# Mutating a minibinder against a viral FkbM methyltransferase domain

The target is the methyltransferase FkbM domain-containing protein of Organic Lake phycodnavirus 2.

Target sequence: MNEQSYSLNDNKQEPIDKKLDKIFGKSNGVYIELGANNGLLQSNTAFFDFYRNWSGILIEPDINAYNLCKINRPKNIVLNYCCVSNDYVNETIKGDFTNSNLMASVNGERLNSQDLVEVESITLDKVFETYLQNKKVDLISIDTEGYEYNVLLGLNLNKNRPKYFLIEIYDKDYEKILNYLINNNYCLHSNFSNYNKNDNIHWDGTHNDFLFYDNLT

Starting minibinder: RRRRVYLVRVFFEDGSERFGYLDVDLDTGQPQIFLFALNDPDPSRVVESFNSAEVADLDYEILRELSL

Co-folded model of the target and the binder:
């Protein structure tokens, strides 16, 4: 069986997406991936799209990566937004969505910018309302370069509850995100990447991927 | 995540060559290789991937760095 991984690996060189597959044990699921890039590079959802008949929503603020994501993931709804909290008042937000984030499928044609990029804002609540009416979401994967807590504050967990969250959490945000999810009846499954300096000498020491599951279901 | 992306040519034991991306995650040091559908250095739909353990065993040539 030629089932390829698209994600990064954990501290023991096990691909994150294949680890998720062992836990989920299902086909035909629904995902949302924030920070989808071109839909392939470091994707936590591409494996499920291609090999498990999952479908979903891919959200990427960088316009060039977004356009490639549409080409690479044609079965998915692909959105060019940055996800924000429910109390964010502006229609757009500025960020460094392209800083250090190369366009793998673009042959050097993207505009080089030192400054922040402005992109339309949306909440996850609005994404659920607009595209997911009454669908159960199995996974939300969040990798938004330190904006993860704000993303969560755009999702009303009394109404719109994924079965799982996979969240890249920086150490400085860990307690805040953990407490928020526990107070909304999610349980920490594990530090899913579990990086450490002994096993992962190139790891920058600032973050891990954490898996949470819905304790109400 | 911080990363660098390169255009690569990958050499296989049957003598075939494929083109693709080498993506290096600078935060963890993990490389991945993604192969294009067409056997052409111009990018096309990605159809195969190799994670960091698999990349270590591949024979490939970096053609150029892709930039932001």
């Amino acid at each position: 069986m030629n089932e390829q991984s698209y994600s990064l690996n954990d501290n023991k060189q096990e691909p994150i997406d294949k680890k998720l597959d062992k836990i989920f044990g299902k086909s035909n699921g629904v995902y949302i991936e924030l920070g989808a890039n071109n839909g392939l590079l470091q994707s936590n959802t591409a494996f499920f799209d291609f090999y498990r008949n999952w479908s979903g929503i891919l959200i990427e603020p960088d316009i060039n990566a977004y356009n490639l994501c549409k080409i690479n993931r044609p079965k998915n709804i692909v959105l060019n937004y940055c996800c924000v909290s429910n109390d964010y008042v502006n229609e757009t937000i500025k960020g460094d969505f392209t800083n250090s984030n190369l366009m793998a499928s673009v042959n050097g044609e993207r505009l080089n910018s030192q400054d922040l990029v402005e992109v339309e804002s949306i909440t996850l609540d609005k994404v659920f309302e607009t595209y997911l009416q009454n669908k159960k979401v199995d996974l939300i994967s969040i990798d938004t370069e330190g904006y993860e807590y704000n993303v969560l504050l755009g999702l009303n967990l009394n109404k719109n509850r994924p079965k799982y969250f996979l969240i890249e959490i920086y150490d400085k945000d860990y307690e805040k995100i953990l407490n928020y999810l526990i107070n909304n009846n999610y349980c920490l499954h594990s530090n899913f990447s579990n990086y450490n300096k002994n096993d992962n000498i190139h790891w920058d020491g600032t973050h891990n991927d954490f898996l949470f599951y819905d304790n109400l279901t | 995540r911080r990363r660098r992306v390169y255009l690569v040519r990958v050499f296989f034991e049957d003598g075939s060559e494929r083109f693709g991306y080498l993506d290096v995650d600078l935060d963890t040091g993990q490389p991945q290789i993604f192969l294009f559908a067409l056997n052409d250095p111009d990018p096309s739909r990605v159809v195969e991937s190799f994670n960091s353990a698999e990349v270590a065993d591949l024979d490939y040539e970096i053609l150029r760095e892709l930039s932001l």

All structures and binding effects here are computed rather than measured, so they may be mistaken.

## T28S

Each mutant is built on and compared with the reference, the best design so far, which for now is the starting binder. T28S removes a methyl group from a binder loop threonine that rests against target Y195.

The predicted interface is likely worse than that of the reference. The mutant has no reliable docked position, so its contacts cannot be read. Serine keeps the hydroxyl, which suggests that the methyl matters, either against the aromatic ring or in shaping the loop.

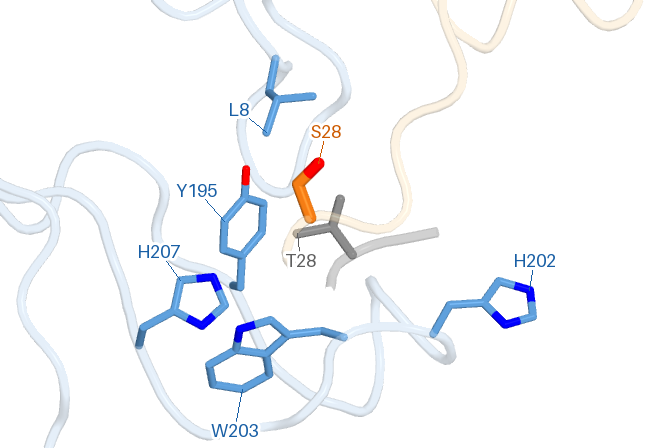
T28S laid onto the reference pose near target Y195, W203 and H207, with the old side chain gray, the new one orange and target residues blue. Each close-up shows one of several predicted models, with close polar atoms joined by dashes; the text goes by what most predictions agree on, which may be fewer bonds.

## S52A

S52, in the binder's helix, hydrogen-bonds to target N9 and Q13. Alanine removes its hydroxyl.

The modelled grip on the target loosens, and the binder's placement becomes uncertain. Both partners carry amides, with which a methyl side chain cannot hydrogen-bond, so the missing hydroxyl is the likely cause.

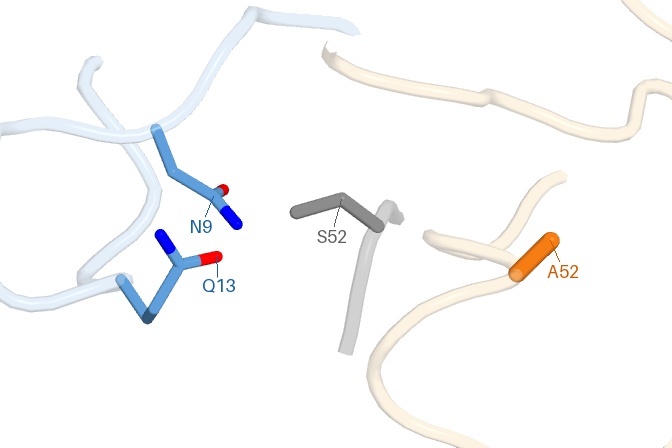
S52A laid onto the reference pose beside target N9 and Q13.

## D25S

D25, on the binder's second strand, lies against target L8 and Q42 and hydrogen-bonds to Q42. Serine is shorter and uncharged.

Judged against the reference, D25S confers improved predicted binding and becomes the new reference. S25 keeps only the L8 contact, but hydrogen bonds appear elsewhere, from binder D27 to target H207 and from the backbone of binder V47 to target Q4. Removing a charge from beside a leucine, on an acid-rich target, may be worth more than the bond to Q42.

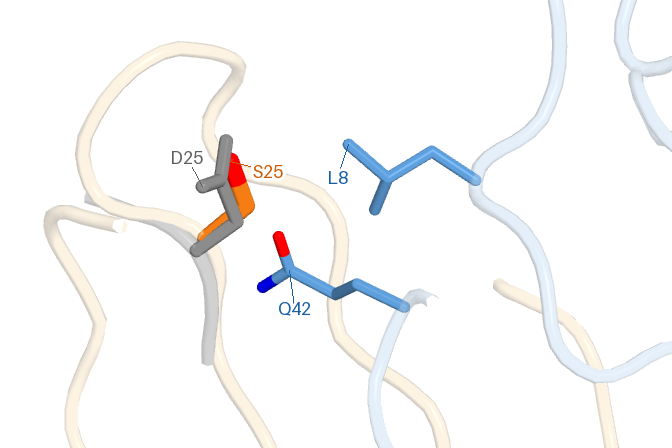
D25S with target L8 and Q42.

## N51S

Binder N51, in the loop just before the helix, leans on target N9. Serine trades its amide for a shorter hydroxyl.

The prediction here is much reduced binding, with no dependable arrangement of the complex. Serine may be too short to reach N9, or asparagine may help set up the start of the helix.

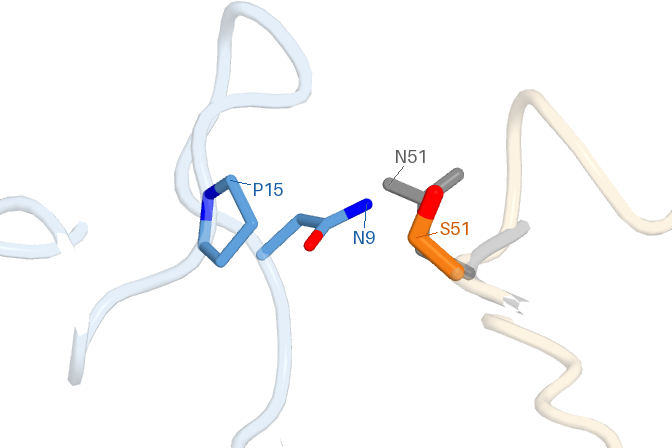
N51S with target N9 and P15.

## E48Y

E48, on the binder's fourth strand, hydrogen-bonds to target Q4 through its backbone. Tyrosine replaces a flexible acid with an aromatic ring.

The computed interface is likely far worse than the reference's, and the mutant finds no convincing position. Tyrosine could make the same backbone bond, so the old contact does not explain this. The ring may be hard to accommodate beside the target's N-terminal segment.

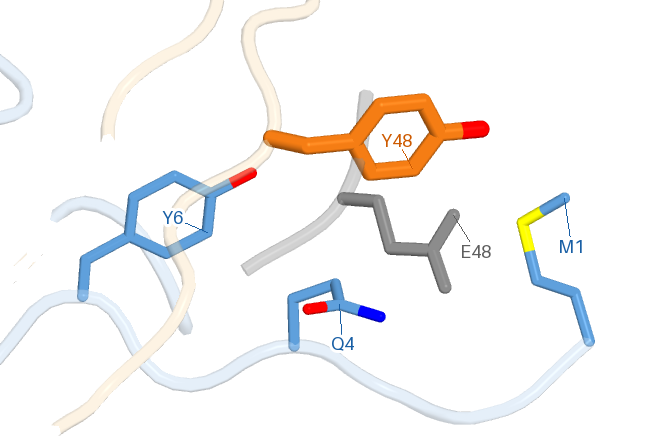
E48Y with target M1, Q4 and Y6.

## T28H

T28H puts an imidazole ring where the binder's threonine meets target Y195.

The predicted grip loosens sharply, and the docking is again unreliable. With both a smaller and a larger residue faring worse, the site seems to suit threonine's compact, branched shape.

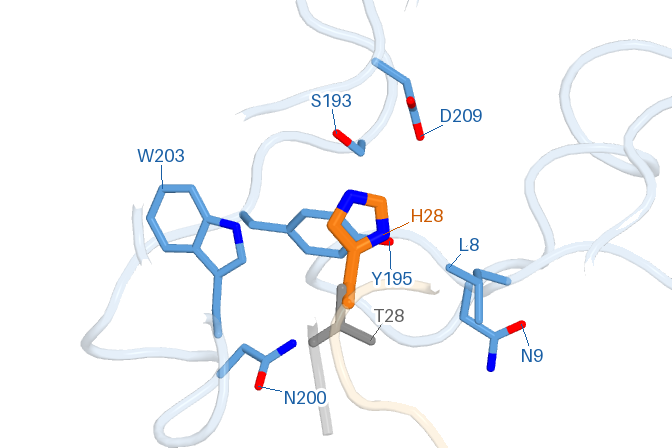
T28H laid onto the reference pose near target L8, N9, Y195 and W203.

## S25P/Q32E/F34Y

Binder S25 touches target L8. On the third strand, Q32 hydrogen-bonds to the backbone of target S7, and F34 sits against target Y6 and L41.

Compared with the reference, the trio confers greatly diminished binding in the prediction, and no trustworthy complex emerges. Proline removes a backbone NH from a strand, glutamate cannot donate a hydrogen bond as glutamine can, and tyrosine adds a hydroxyl to a hydrophobic contact. This mutant cannot separate those effects.

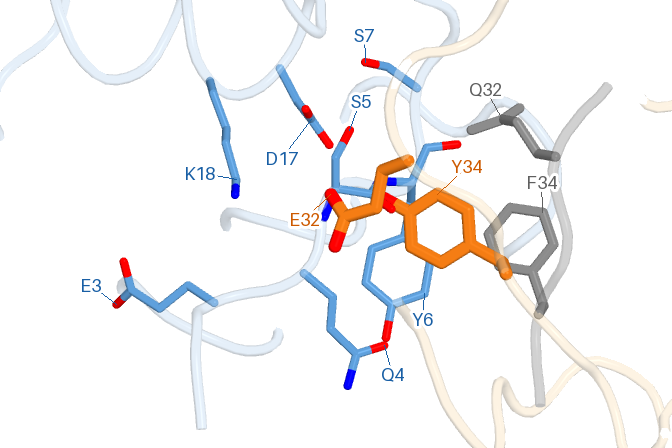
Q32E and F34Y laid onto the reference pose near target Q4, S5, Y6 and S7.

## A53V

A53, in the binder's helix, only grazes target Q13. Valine adds bulk.

The predicted call is a large reduction in binding. V53 does rest against Q13, and binder R2 picks up target L102, but the bond from binder D27 to target H207 disappears. Valine is a poorer helix former than alanine and may also nudge the binder out of place. More contact need not mean a better interface.

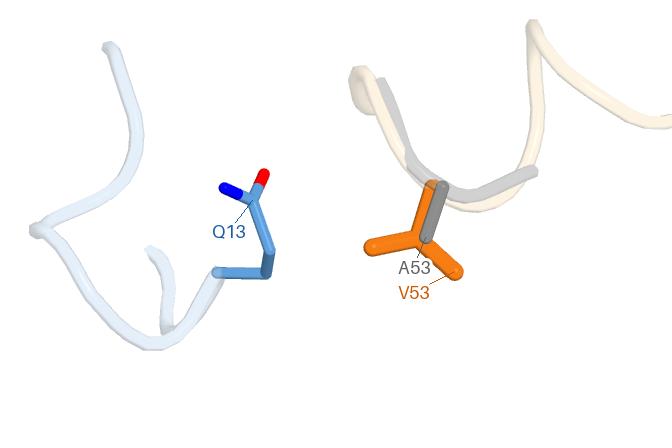
A53V with target Q13.

## T28D

T28D places a carboxylate at the binder position that meets target Y195.

Its modelled interface is likely much worse than that of the reference, with no settled binding position. Like serine and histidine, aspartate lacks threonine's branched methyl, which may be the common cause. It also adds a charge directly beside binder D27.

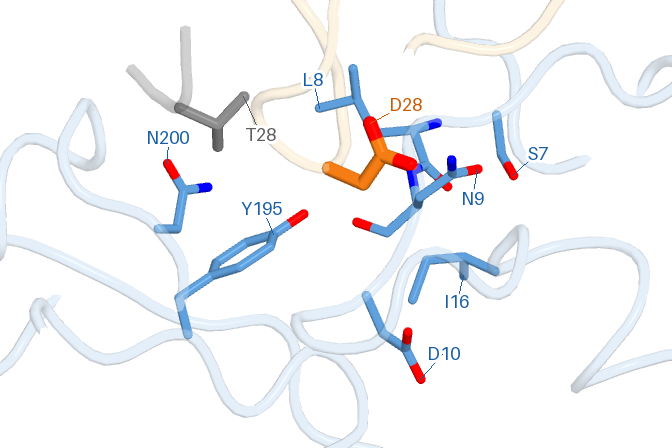
T28D laid onto the reference pose near target L8, N9, D10 and Y195.

## E48Q/S49V/S67N

Binder E48 and S49 both make backbone hydrogen bonds to target Q4, and S49 also bonds to the backbone of target S5. S67, near the binder's C-terminus, has no lasting contact.

The predicted grip tightens, and this mutant becomes the reference. V49 keeps the backbone bond and nestles against target Q4 and Y6. Q48 just brushes Q4, and N67 is similarly marginal at target N64 and T98. The binder's L68 gains contact with the target's L68, while binder D27 loses its bond to target H207. Valine suits a strand and offers the tyrosine a hydrophobic partner, a plausible benefit, but none of the mutations is tested alone.

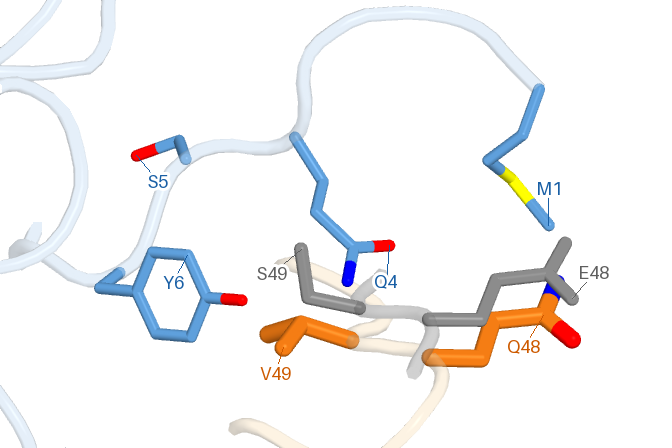
S49V and E48Q with target M1, Q4, S5 and Y6.

## D23Y/V49L/L68E

Binder D23, on the second strand, touches target L41 and Q42 and hydrogen-bonds to Q42. V49 holds target Q4 and Y6, and the binder's terminal L68 lies against target L41 and L68.

Set against the reference, the combination confers far weaker predicted binding, and the binder shifts position. L49 keeps valine's contacts, Y23 keeps only L41, and E68 turns to hydrogen-bond with target N99. Binder R3 gains contact with target L41, but V5 and Y21 lose it, and binder R1 loses a backbone bond to target D143. Disruption of the hydrophobic cluster around L41 is a reasonable explanation, though no single mutation can be blamed.

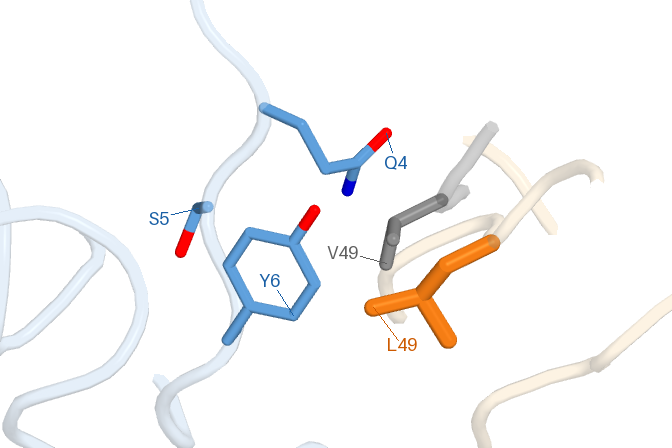
V49L with target Q4, S5 and Y6.

## D42V

D42 sits in a binder loop and makes no persistent contact with the target. Valine replaces its charge with a small hydrophobic group.

The prediction is enhanced binding, so D42V is carried forward as the reference. V42 has no steady contact either, but binder R1 gains a hydrogen bond to target H207. The effect is presumably indirect, perhaps through loop shape or reduced negative charge; local contacts do not account for it.

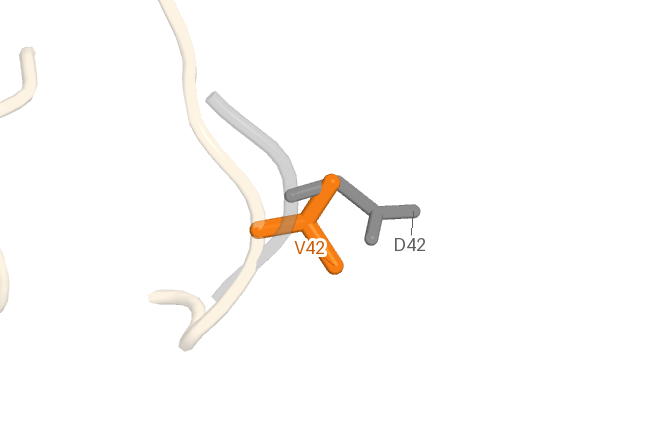
D42V, with no target residue close enough to be drawn.

## R3L/Q30L/N51Y

Binder R3, on the first strand, lies along target N37 and hydrogen-bonds to the backbone of target L41. Q30, on the third strand, touches target L8 and N9 and bonds to the N9 backbone and to Y195. N51 now only skims target N9 and P15.

The predicted interface is likely far worse than the reference's, and the binder cannot be placed with confidence. Leucine side chains cannot make the hydrogen bonds of R3 or Q30, and tyrosine is much bulkier than asparagine. Any of these changes could be responsible.

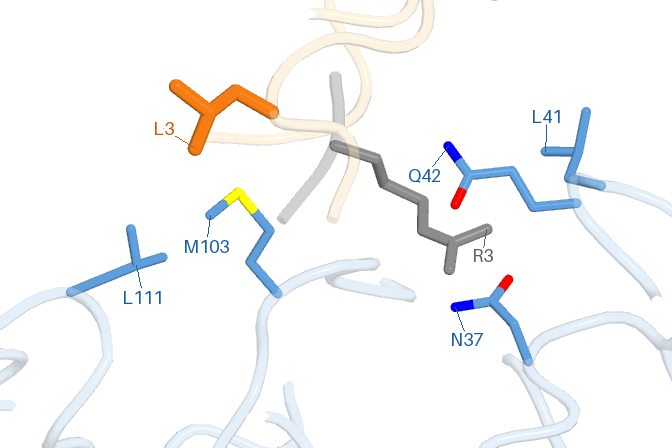
R3L with target N37, L41 and Q42 among the surrounding residues.

## R3E

R3E reverses the charge of the binder arginine that touches target N37 and bonds to the L41 backbone.

The computed grip loosens greatly. E3 instead hydrogen-bonds to target Q42 and, through its backbone, to target N101, which it also touches. Binder R1 loses its bond to target H207, and the two chains' L68 residues separate. Like leucine, glutamate has no side-chain donor for a backbone carbonyl, so arginine's reach and donors probably help seat the binder's N-terminus.

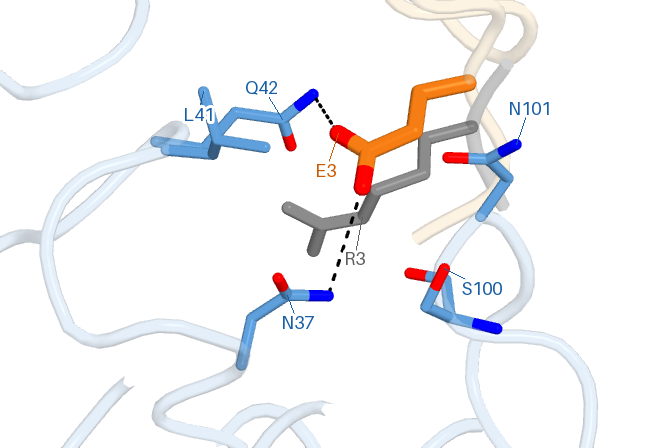
R3E with target N37, L41, Q42, S100 and N101.

## F34Y

Binder F34 now rests on target L40 and L41. Tyrosine keeps the ring and adds a hydroxyl.

Relative to the reference, F34Y confers essentially no change in predicted binding, and F34 stays. Y34 retains both leucine contacts and adds hydrogen bonds to the backbone of target Y6 and Q42, which may only repay the cost of taking the hydroxyl out of water. This points toward S25P or Q32E as the trouble in S25P/Q32E/F34Y, although the background has since changed.

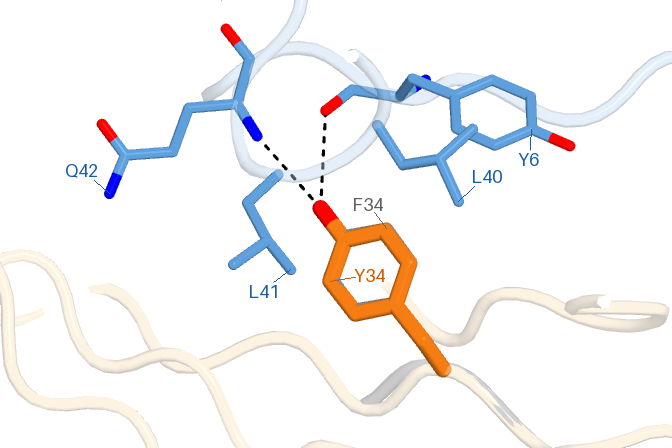
F34Y with target Y6, L40, L41 and Q42.

## N51S in the D42V background

N51S returns in a reference where the binder's asparagine has only glancing contact with target N9 and P15.

The predicted call is strongly reduced binding. S51 still grazes N9, but binder R1 loses its contact with target E168 and its bond to target H207. So light a local contact hardly explains the drop. Two poor results for serine suggest that asparagine supports the binder's shape or placement.

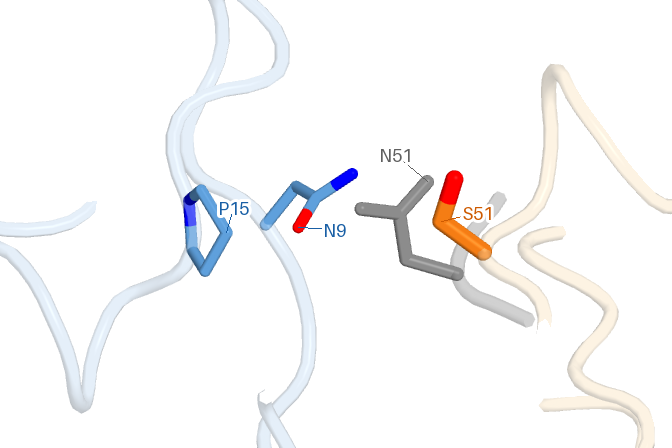
N51S with target N9 and P15.

## D57R

D57, in the binder's helix, has no stable contact with the target. Arginine reverses its charge.

The modelled interface is likely much worse than that of the reference. R57 makes no stable contact either. Binder R3 gains target Q42, while R1 loses its bond to target H207 and F34 slips off target L40. The cause of these distant changes is unclear, but a more positive binder is evidently not always favored.

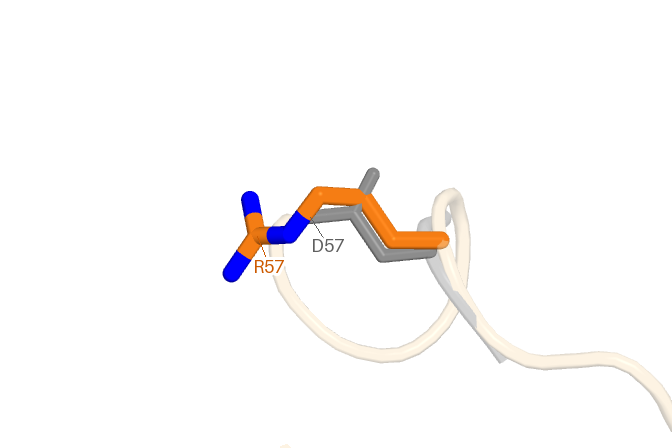
D57R, with no target residue near enough to be drawn.

## The best design and what the target wants

The best design is D25S/D42V/E48Q/S49V/S67N, predicted to bind far better than the start, with a confidently modelled interface.

Final sequence: RRRRVYLVRVFFEDGSERFGYLDVSLDTGQPQIFLFALNDPVPSRVVQVFNSAEVADLDYEILRELNL

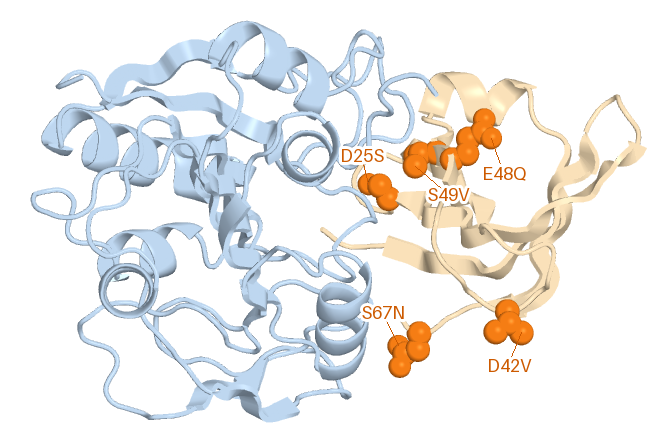
The final complex, with the target pale blue, the binder pale orange and the side chains that differ from the start as orange spheres.

The predictions favor a basic N-terminus on the binder. R1 forms salt bridges with target D143, E168 and D209 and a hydrogen bond to H207, while R2 pairs with target D204, though neither arginine is tested by mutation. Position 3 appears to need a long hydrogen-bond donor that reaches the backbone of target L41.

Target L40 and L41 call for a hydrophobic surface, supplied by binder V5, Y21, F34, V46 and L68, with D23 bonding to target Q42 at its edge. Phenylalanine and tyrosine serve about equally at 34.

Along the target's N-terminal segment and Y195, the predictions favor closely fitting side chains on the binder: small, neutral serine at 25, threonine at 28, asparagine at 51, a hydroxyl at 52 and alanine at 53. The best design also keeps hydrogen-bonding glutamines at 30 and 32 and has valine at 49 against target Y6, choices tested only in combinations.

The predictions disfavor an acid at binder position 3, serine, histidine or aspartate at 28, tyrosine at 48, serine at 51, alanine at 52, valine at 53 and arginine at 57. They favor valine over aspartate at 42, so positions with no steady target contact also deserve testing.